User: An arginine on one of the target's helices meets both the backbone and an aspartate of my nanobody's CDR3. The target is a tetratricopeptide repeat domain protein from Nautiliaceae.

Target sequence: MLNDSYRLSLEARYYFENGEYNKAYEKAKEAYILDPYNRMAFTVYTQSQIAKEWENFLIDANKYFKKIEQIANKKNLTDKERQKVKIMLEILLDEYKNLKPSLLISKDLKEKAKKEYEKAKEIYEKVFAKRN

Starting nanobody: QLQLVESGGGLVQPGGSLRLSCEASGFDFSSSLMGWYRQAPGKQRELVAFILIKSLHNYADSVKGRFTISRDNAKNTVYLQMNSLRPEDTAIYYCATRNLGGGLDSGDDLYWGKGTPVTVSS

The predicted pose of the binder on its target:
């Protein structure tokens, strides 16, 4: 039981260090249930949740920018579609604002997220913010 | 009044290059989506490329890798660099604009200029 918790938390740490945050989360959760005093399990469990939020932001940004490009290319552009663009950008800006900082989140992940945030901010400020 | 003035068209050999320019006036250029369309004889007008900011742009599949759209907000000008030109690129090229944000008094969705002819031929 104690050996199982330690072994699972080492597996979880391995997955986390390789950027496999879903696997890291599940292994760390299992290790923590077996031994709630396992600090490595708790740390990997909580940090994997944070890292998943950073990855989800990148997924949302990619999805929303593709939709914005599709809307920009439409034959007829309606006010409803313009509002959808505004809302998608506002969602991305809010998601980034709510990302939790951590020294354990990779530099690559942070840099990619900042780049997508700055893109969303630039579009929003140029197209929507000056109108208000 | 809104104005879009294209220039830089002409006659060029296959494999050659041209750079089109479009000077804009009468609207908020920096907040507007700028684009290039083209119309060959007997065909419908088609999108070639559009740009809002450096990182938000796109191209028709037929021109990807050969054409580059860019803009200079200080000069109110959008450019289309056309490389590796082919006879099928022969068309009148139109500068176009639309506002993704819209407005209460926005009348038209898409505005275009008079066009600049491009002929790619031996």
């Amino acid at each position: 039981m104690l050996n199982d918790s330690y072994r699972l938390s080492l597996e979880a740490r391995y997955y986390f260090e390789n950027g496999e945050y879903n696997k890291a989360y599940e292994k760390a959760k299992e290790a923590y249930i077996l031994d709630p005093y396992n600090r490595m399990a708790f740390t990997v469990y909580t940090q994997s949740q944070i890292a998943k939020e950073w990855e989800n932001f990148l997924i949302d940004a990619n999805k929303y920018f593709k939709k914005i490009e599709q809307i920009a290319n439409k034959k007829n552009l309606t006010d409803k579609e313009r509002q959808k663009v505004k809302i998608m950008l506002e969602i991305l800006l809010d998601e980034y604002k709510n990302l939790k900082p951590s020294l354990l989140i990779s530099k690559d992940l942070k840099e990619k997220a900042k780049k997508e945030y700055e893109k969303a901010k630039e579009i929003y400020e140029k197209v929507f913010a000056k109108r208000n | 009044q809104l104005q879009l003035v294209e220039s830089g068209g002409g006659l060029v050999q296959p494999g050659g290059s041209l750079r089109l320019s479009c000077e804009a006036s009468g609207f908020d250029f920096s907040s507007s989506l700028m684009g290039w369309y083209r119309q060959a004889p007997g065909k419908q007008r088609e999108l070639v490329a559009f740009i809002l900011i450096k990182s938000l742009h796109n191209y028709a599949d037929s021109v990807k890798g050969r054409f580059t759209i860019s803009r200079d907000n200080a000069k109110n000008t959008v450019y289309l660099q056309m490389n590796s030109l082919r006879p099928e690129d022969t068309a009148i090229y139109y500068c176009a604009t639309r506002n993704l944000g819209g407005g209460l008094d926005s009348g038209d969705d898409l505005y275009w200029g008079k066009g600049t002819p491009v002929t790619v031929s031996s």

How do they fit together?

Expert: That arginine is R82, numbering each chain sequentially rather than by an antibody scheme. CDR3 also grips the target loop around K74 and L77, while CDR2 lies against the helices bearing I68 and I123. All structures and binding effects here are computed predictions, not laboratory measurements.

User: The first trial combines S30E, N58R and L100H. Binder S30 and N58 graze target K126 and E69, respectively, while L100 rests on A72 and hydrogen-bonds to R82 through its backbone. Does this variant lose affinity?

Expert: Yes, predicted affinity falls, so the start remains the running best. The pose is uncertain, and no one swap can be blamed.

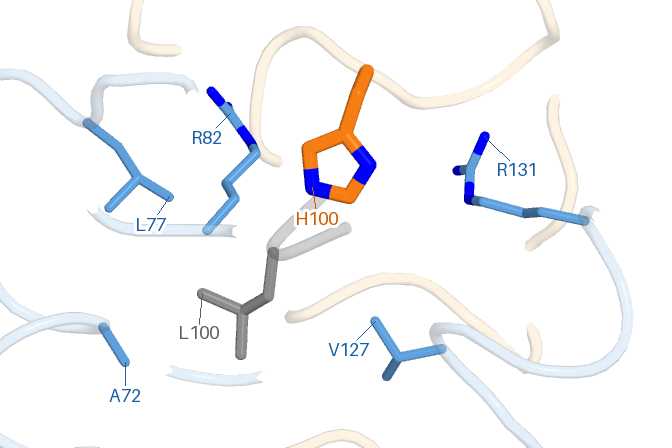
L100H overlaid on the earlier pose, with the old side chain gray, the new one orange, and target residues including A72 and R82 blue. In every panel, a dashed line is a polar contact in that particular model; the text counts only contacts that most of the models share.

User: Binder L56 lies against target I68, E69, K119 and I123. If you tried L56F, with L100F beside target A72, what would you anticipate?

Expert: An improvement in predicted binding, making this the running best. F56 keeps the same partners. F100 adds target V85 and V127 but loses the R82 bond, and binder L33 eases off A72. Larger nonpolar surfaces may help, though neither swap is isolated.

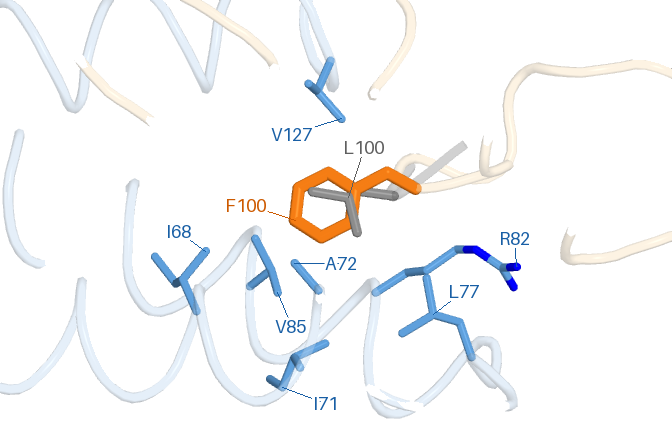
L100F near target A72, V85 and V127.

User: Binder S31 brushes target K126 and K130, and F50 covers A72 and N73. Do S31D and F50G make the association less stable?

Expert: Yes, the modelled association is far less stable, with no reliable pose. Removing the ring plausibly leaves a gap against the helix, although S31D may contribute.

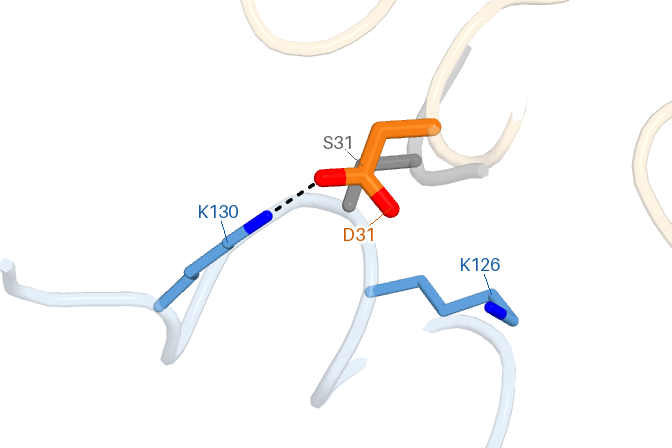
S31D near target K126 and K130.

User: Binder R98 hydrogen-bonds to the target backbone at A72, K74 and K75 and leans on L77, while N99's backbone bonds to R82. Might R98S with N99D bind more poorly?

Expert: Yes, much poorer binding is expected. The new contacts are unresolved, but serine is probably too short to span the carbonyls that arginine reaches.

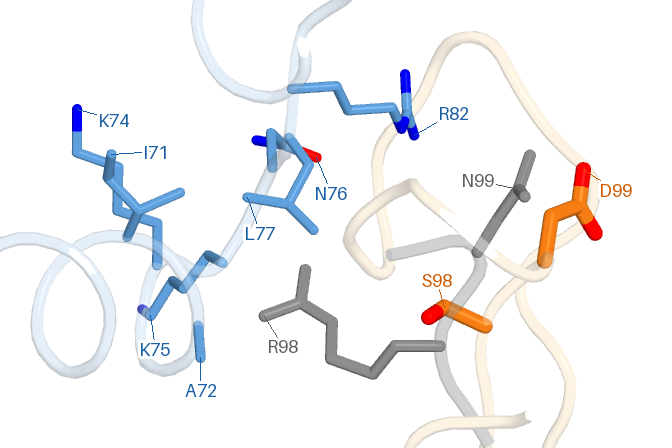
R98S and N99D on the earlier pose, near target A72, K74 and R82.

User: Binder D28 skims target K130, L52 touches I123 and V127, and F56 sits by I68 and I123. Which way does affinity move with D28E, L52M and F56E?

Expert: Sharply downward in the prediction, without a dependable pose. A charge at position 56, among nonpolar neighbours and near target E69, is my main suspect.

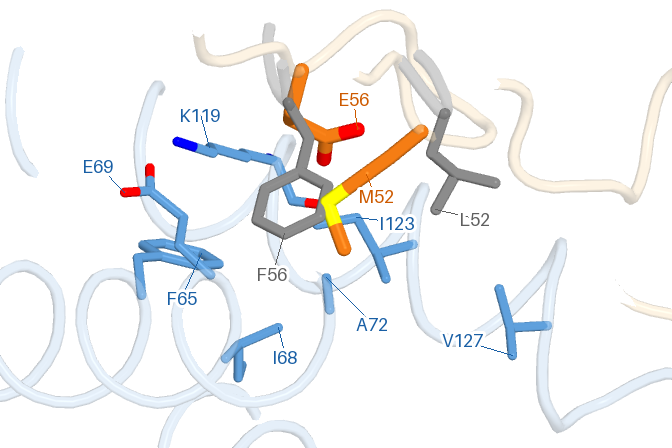
F56E and L52M on the earlier pose, near target I68, E69 and I123.

User: Would L52V, R98T and F100Y together mature affinity? Binder L52 and F100 both touch target V127, and R98 holds the loop backbone.

Expert: No, they greatly erode predicted affinity, and the geometry is unclear. Threonine probably cannot replace arginine's bonds, though the shorter valine or added hydroxyl could also matter.

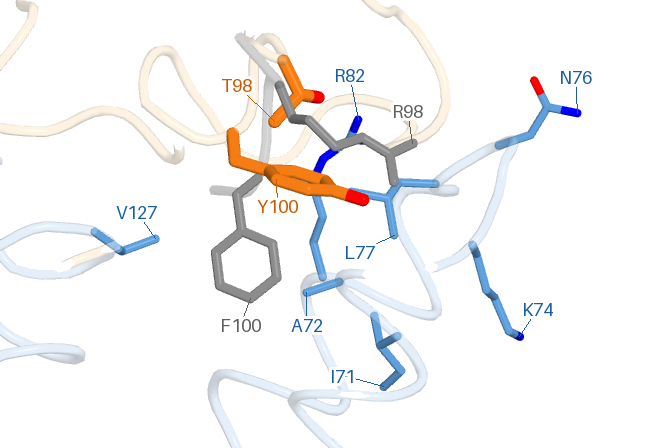
F100Y and R98T on the earlier pose, near target A72, L77 and V127.

User: Binder D109 forms a salt bridge with target R82, touches N76 and L77, and bonds to L77's backbone. Does D109Y, with R98E at the same target loop, lose affinity?

Expert: Yes, a large loss is predicted. No clear pose emerges, but both side chains lose the chemistry that likely secures this loop.

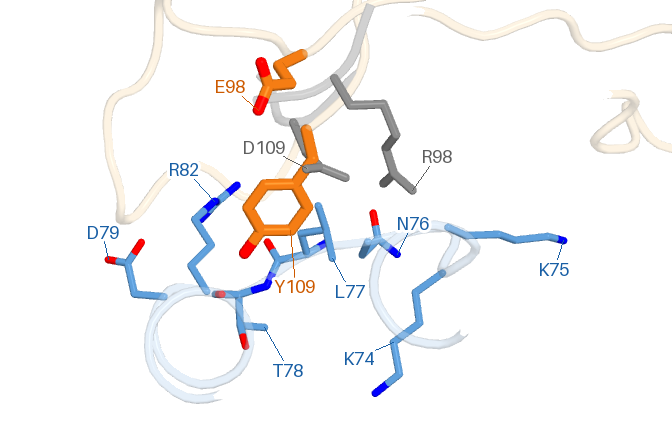
R98E and D109Y on the earlier pose, near target K74, L77 and R82.

User: Binder I53 meets target E122, I123 and K126, S55's backbone bonds to K119, and R98 holds the loop. What would you anticipate from I53T, S55P and R98S?

Expert: A steep decline in computed binding, with placement uncertain. Losing arginine again is a plausible cause, and proline might also distort CDR2.

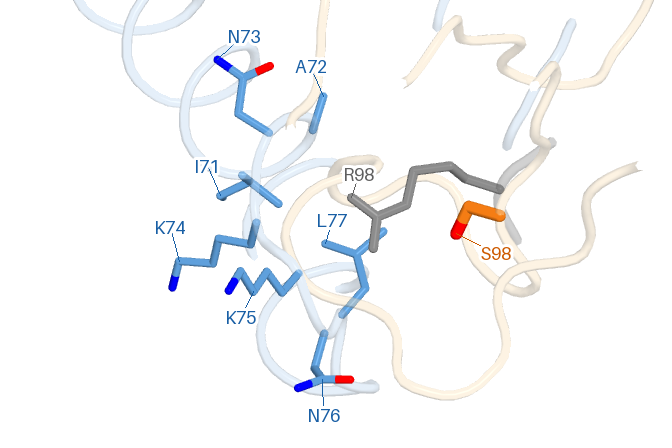
R98S on the earlier pose, near target A72, K74 and K75.

User: Binder L104 has no lasting target contact. Does L104S make the association less stable?

Expert: No, predicted stability is about the same, and the swap is not kept. Serine finds no steady partner either, which may explain the tolerance, although binder D109 loses its contacts with target L77.

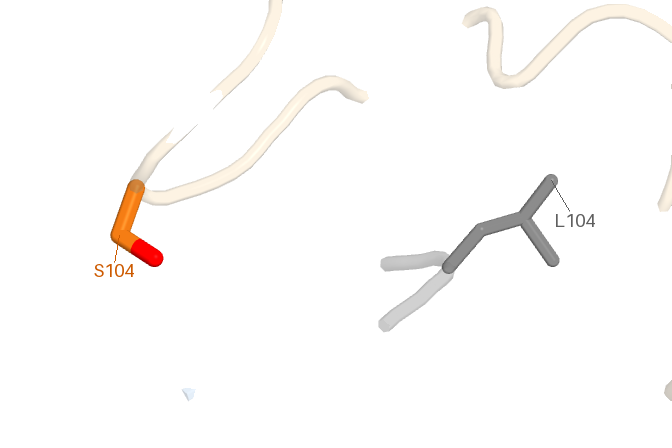
L104S, with the old binder overlaid on the new pose and no target residue close enough to draw.

User: Might F50Y with D109S bind more poorly? Binder F50 covers target A72 and N73, and D109 pairs with R82.

Expert: Yes, far poorer binding is expected, with no trustworthy pose. Serine cannot form the salt bridge, which may be responsible, but tyrosine's effect cannot be separated.

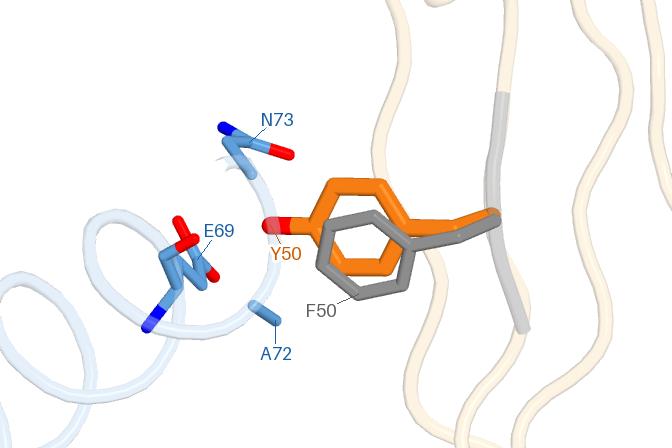
F50Y on the earlier pose, near target E69, A72 and N73.

User: Binder G103 makes no consistent target contact. Which direction does affinity move with G103P?

Expert: Downward, as modelled on this running best. The pose is doubtful, and the contacts offer no explanation.

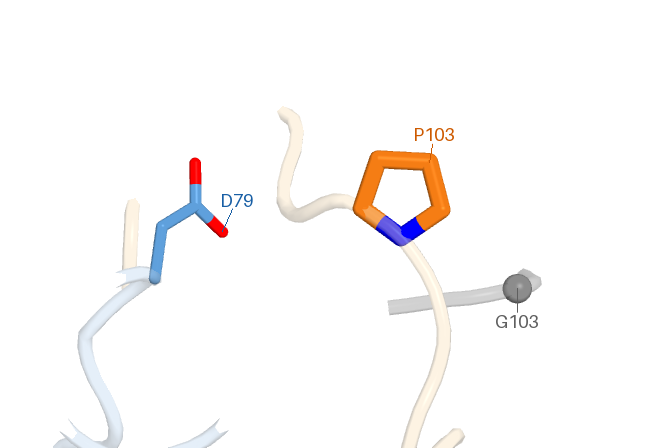
G103P on the earlier pose, near target D79.

User: Binder F56 nestles among target I68, E69, K119 and I123. Would F56Y alone be affinity-maturing?

Expert: No, it severely erodes predicted affinity. The ring's placement is unsettled, but since only a hydroxyl is added, I infer that this site tolerates polar groups poorly.

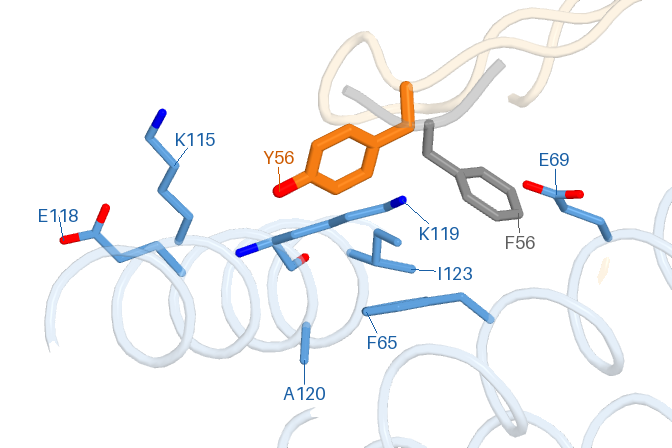
F56Y on the earlier pose, near target F65, E69, K119 and I123.

User: Binder D28 only grazes target K130. Does the D28G variant lose affinity?

Expert: Yes, predicted affinity drops greatly, with no convincing pose. So faint a contact does not explain that; perhaps glycine loosens CDR1.

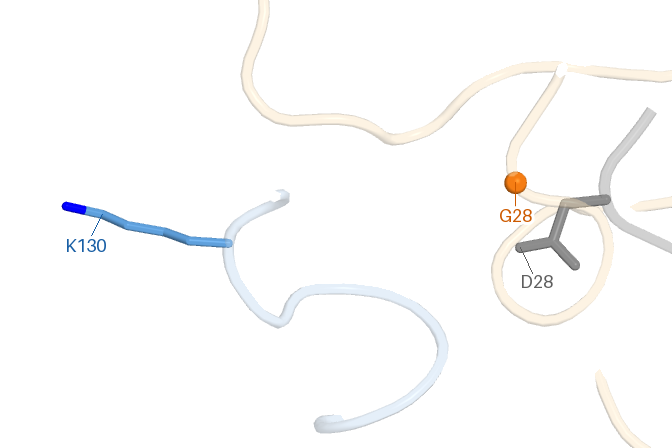
D28G near target K130.

User: Binder I53 lies along target E122, I123 and K126, while G101 brushes R82, V127 and F128. What would you anticipate from I53S with G101S?

Expert: A large predicted decline. The arrangement is uncertain, but serine could sacrifice nonpolar packing at 53 or crowd the loop at 101.

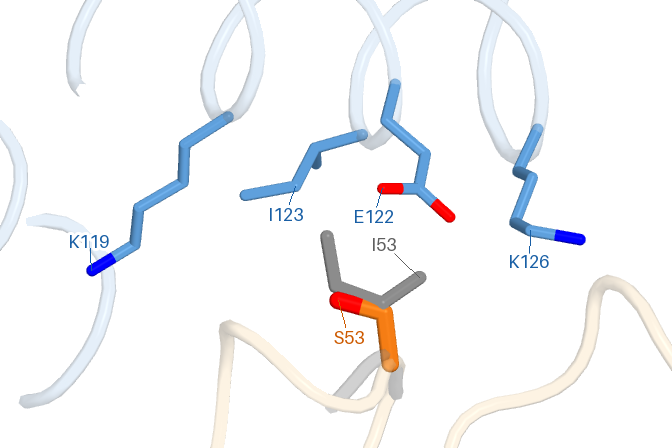
I53S on the earlier pose, near target E122, I123 and K126.

User: Binder L33 skims target A72, and F100 touches A72, V85 and V127. Do L33I and F100L destabilize the association?

Expert: Yes, the computed association is far less stable, and its pose is unresolved. Isoleucine's branching near the backbone may fit poorly, but this trial cannot separate the swaps.

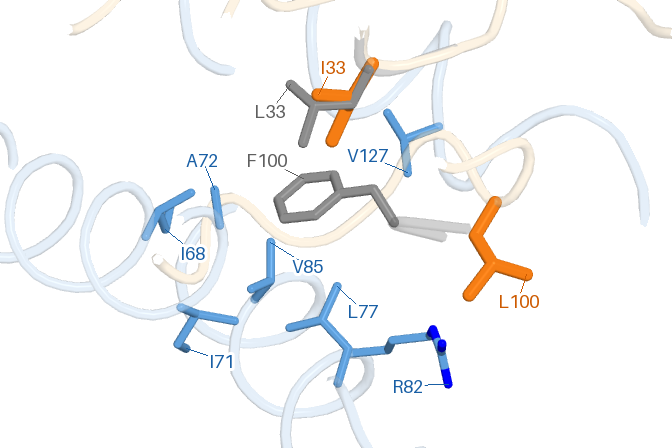
F100L and L33I on the earlier pose, near target A72, V85 and V127.

User: Binder D28 and S30 lightly touch target K130 and K126, and F100 has those same partners. Might D28E, S30E and F100L bind more poorly?

Expert: No, this variant is expected to bind far better and becomes the running best. E30 forms a salt bridge with target K126, E28 has no steady partner, and L100 rests on A72 and regains its backbone bond to R82. The charge pair may help, but S30E and F100L each also appear in losing variants, so context seems to matter.

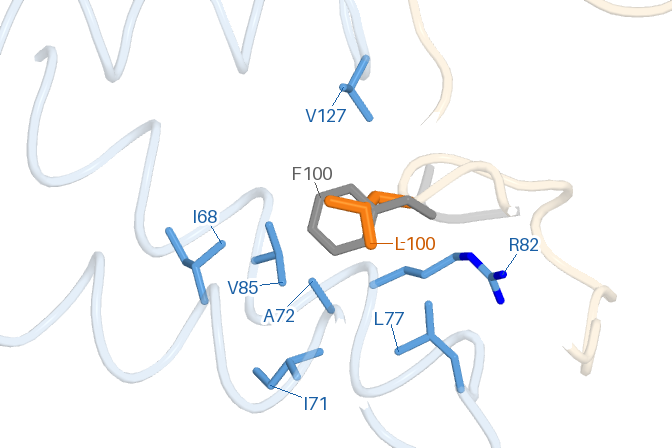
F100L near target A72, R82 and V127.

User: Binder D108 just reaches target L77 and R82. Would D108W mature affinity?

Expert: No, it erodes predicted affinity heavily. Tryptophan finds no lasting contact, binder E30 loses its bridge to target K126, and binder L100 shifts from A72 to V127. The added bulk or lost charge may reposition the nanobody.

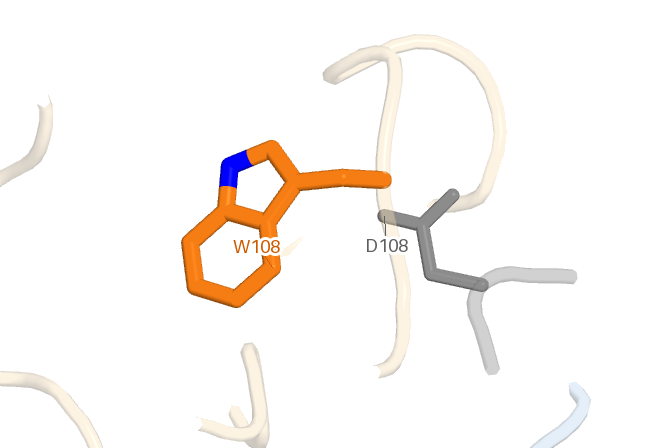
D108W, with the old binder overlaid on the new pose and no target residue close enough to draw.

User: Binder G103 still lacks a steady partner. Which way does affinity move with G103P on the present running best?

Expert: Upward in the prediction, so the swap is kept. P103 only brushes target D79 and R82. Given its earlier decline, proline may stiffen CDR3 in a shape that suits L100 better than F100, although positions 28 and 30 also differ.

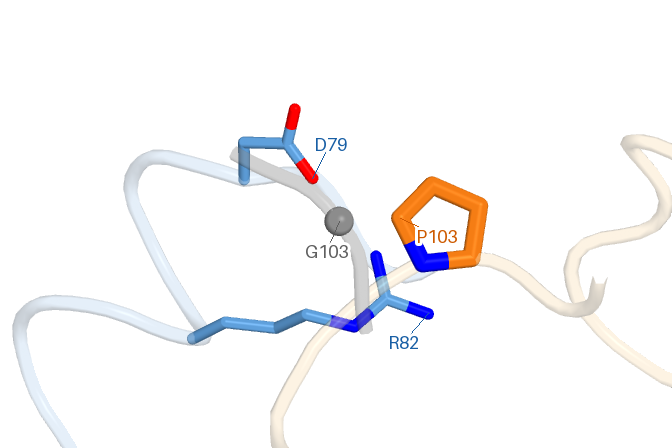
G103P near target D79 and R82, with the old binder overlaid on the new pose.

User: Which design is best overall?

Expert: The one carrying D28E, S30E, L56F and G103P: QLQLVESGGGLVQPGGSLRLSCEASGFEFESSLMGWYRQAPGKQRELVAFILIKSFHNYADSVKGRFTISRDNAKNTVYLQMNSLRPEDTAIYYCATRNLGGPLDSGDDLYWGKGTPVTVSS

It is predicted to bind far better than the start, with a confidently modelled interface. Binder L47 touches target N73 and binder N58 hydrogen-bonds to E69, but the E30 salt bridge is not among its steady contacts.

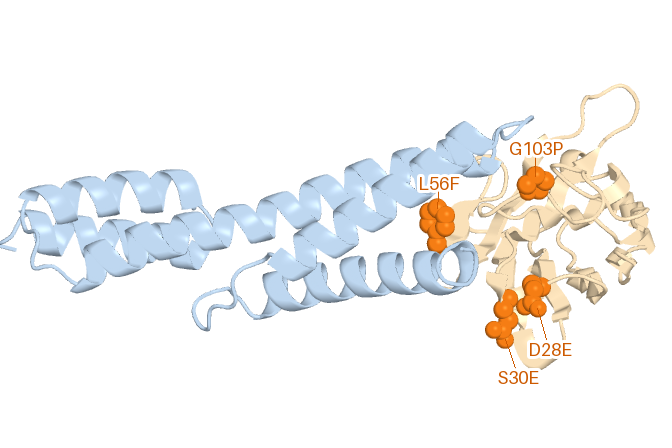
The whole final complex, target pale blue and binder pale orange, with side chains that differ from the start as orange spheres.

User: What does this target want from a binder?

Expert: The predictions favor nonpolar side chains against its helices: binder F50, L52, I53 and F56, with L33 and L100 over target A72. At its loop, they favor binder R98 donating hydrogen bonds to the backbone and D109 pairing with target R82. Glutamates at binder 28 and 30 and proline at 103 are favored in combination with L100.

They disfavor polar groups at binder 56, glycine at 28 and tryptophan at 108. Stripping the ring from 50, making 53 polar, or replacing R98 or D109 also looks costly, though that evidence comes only from combined swaps.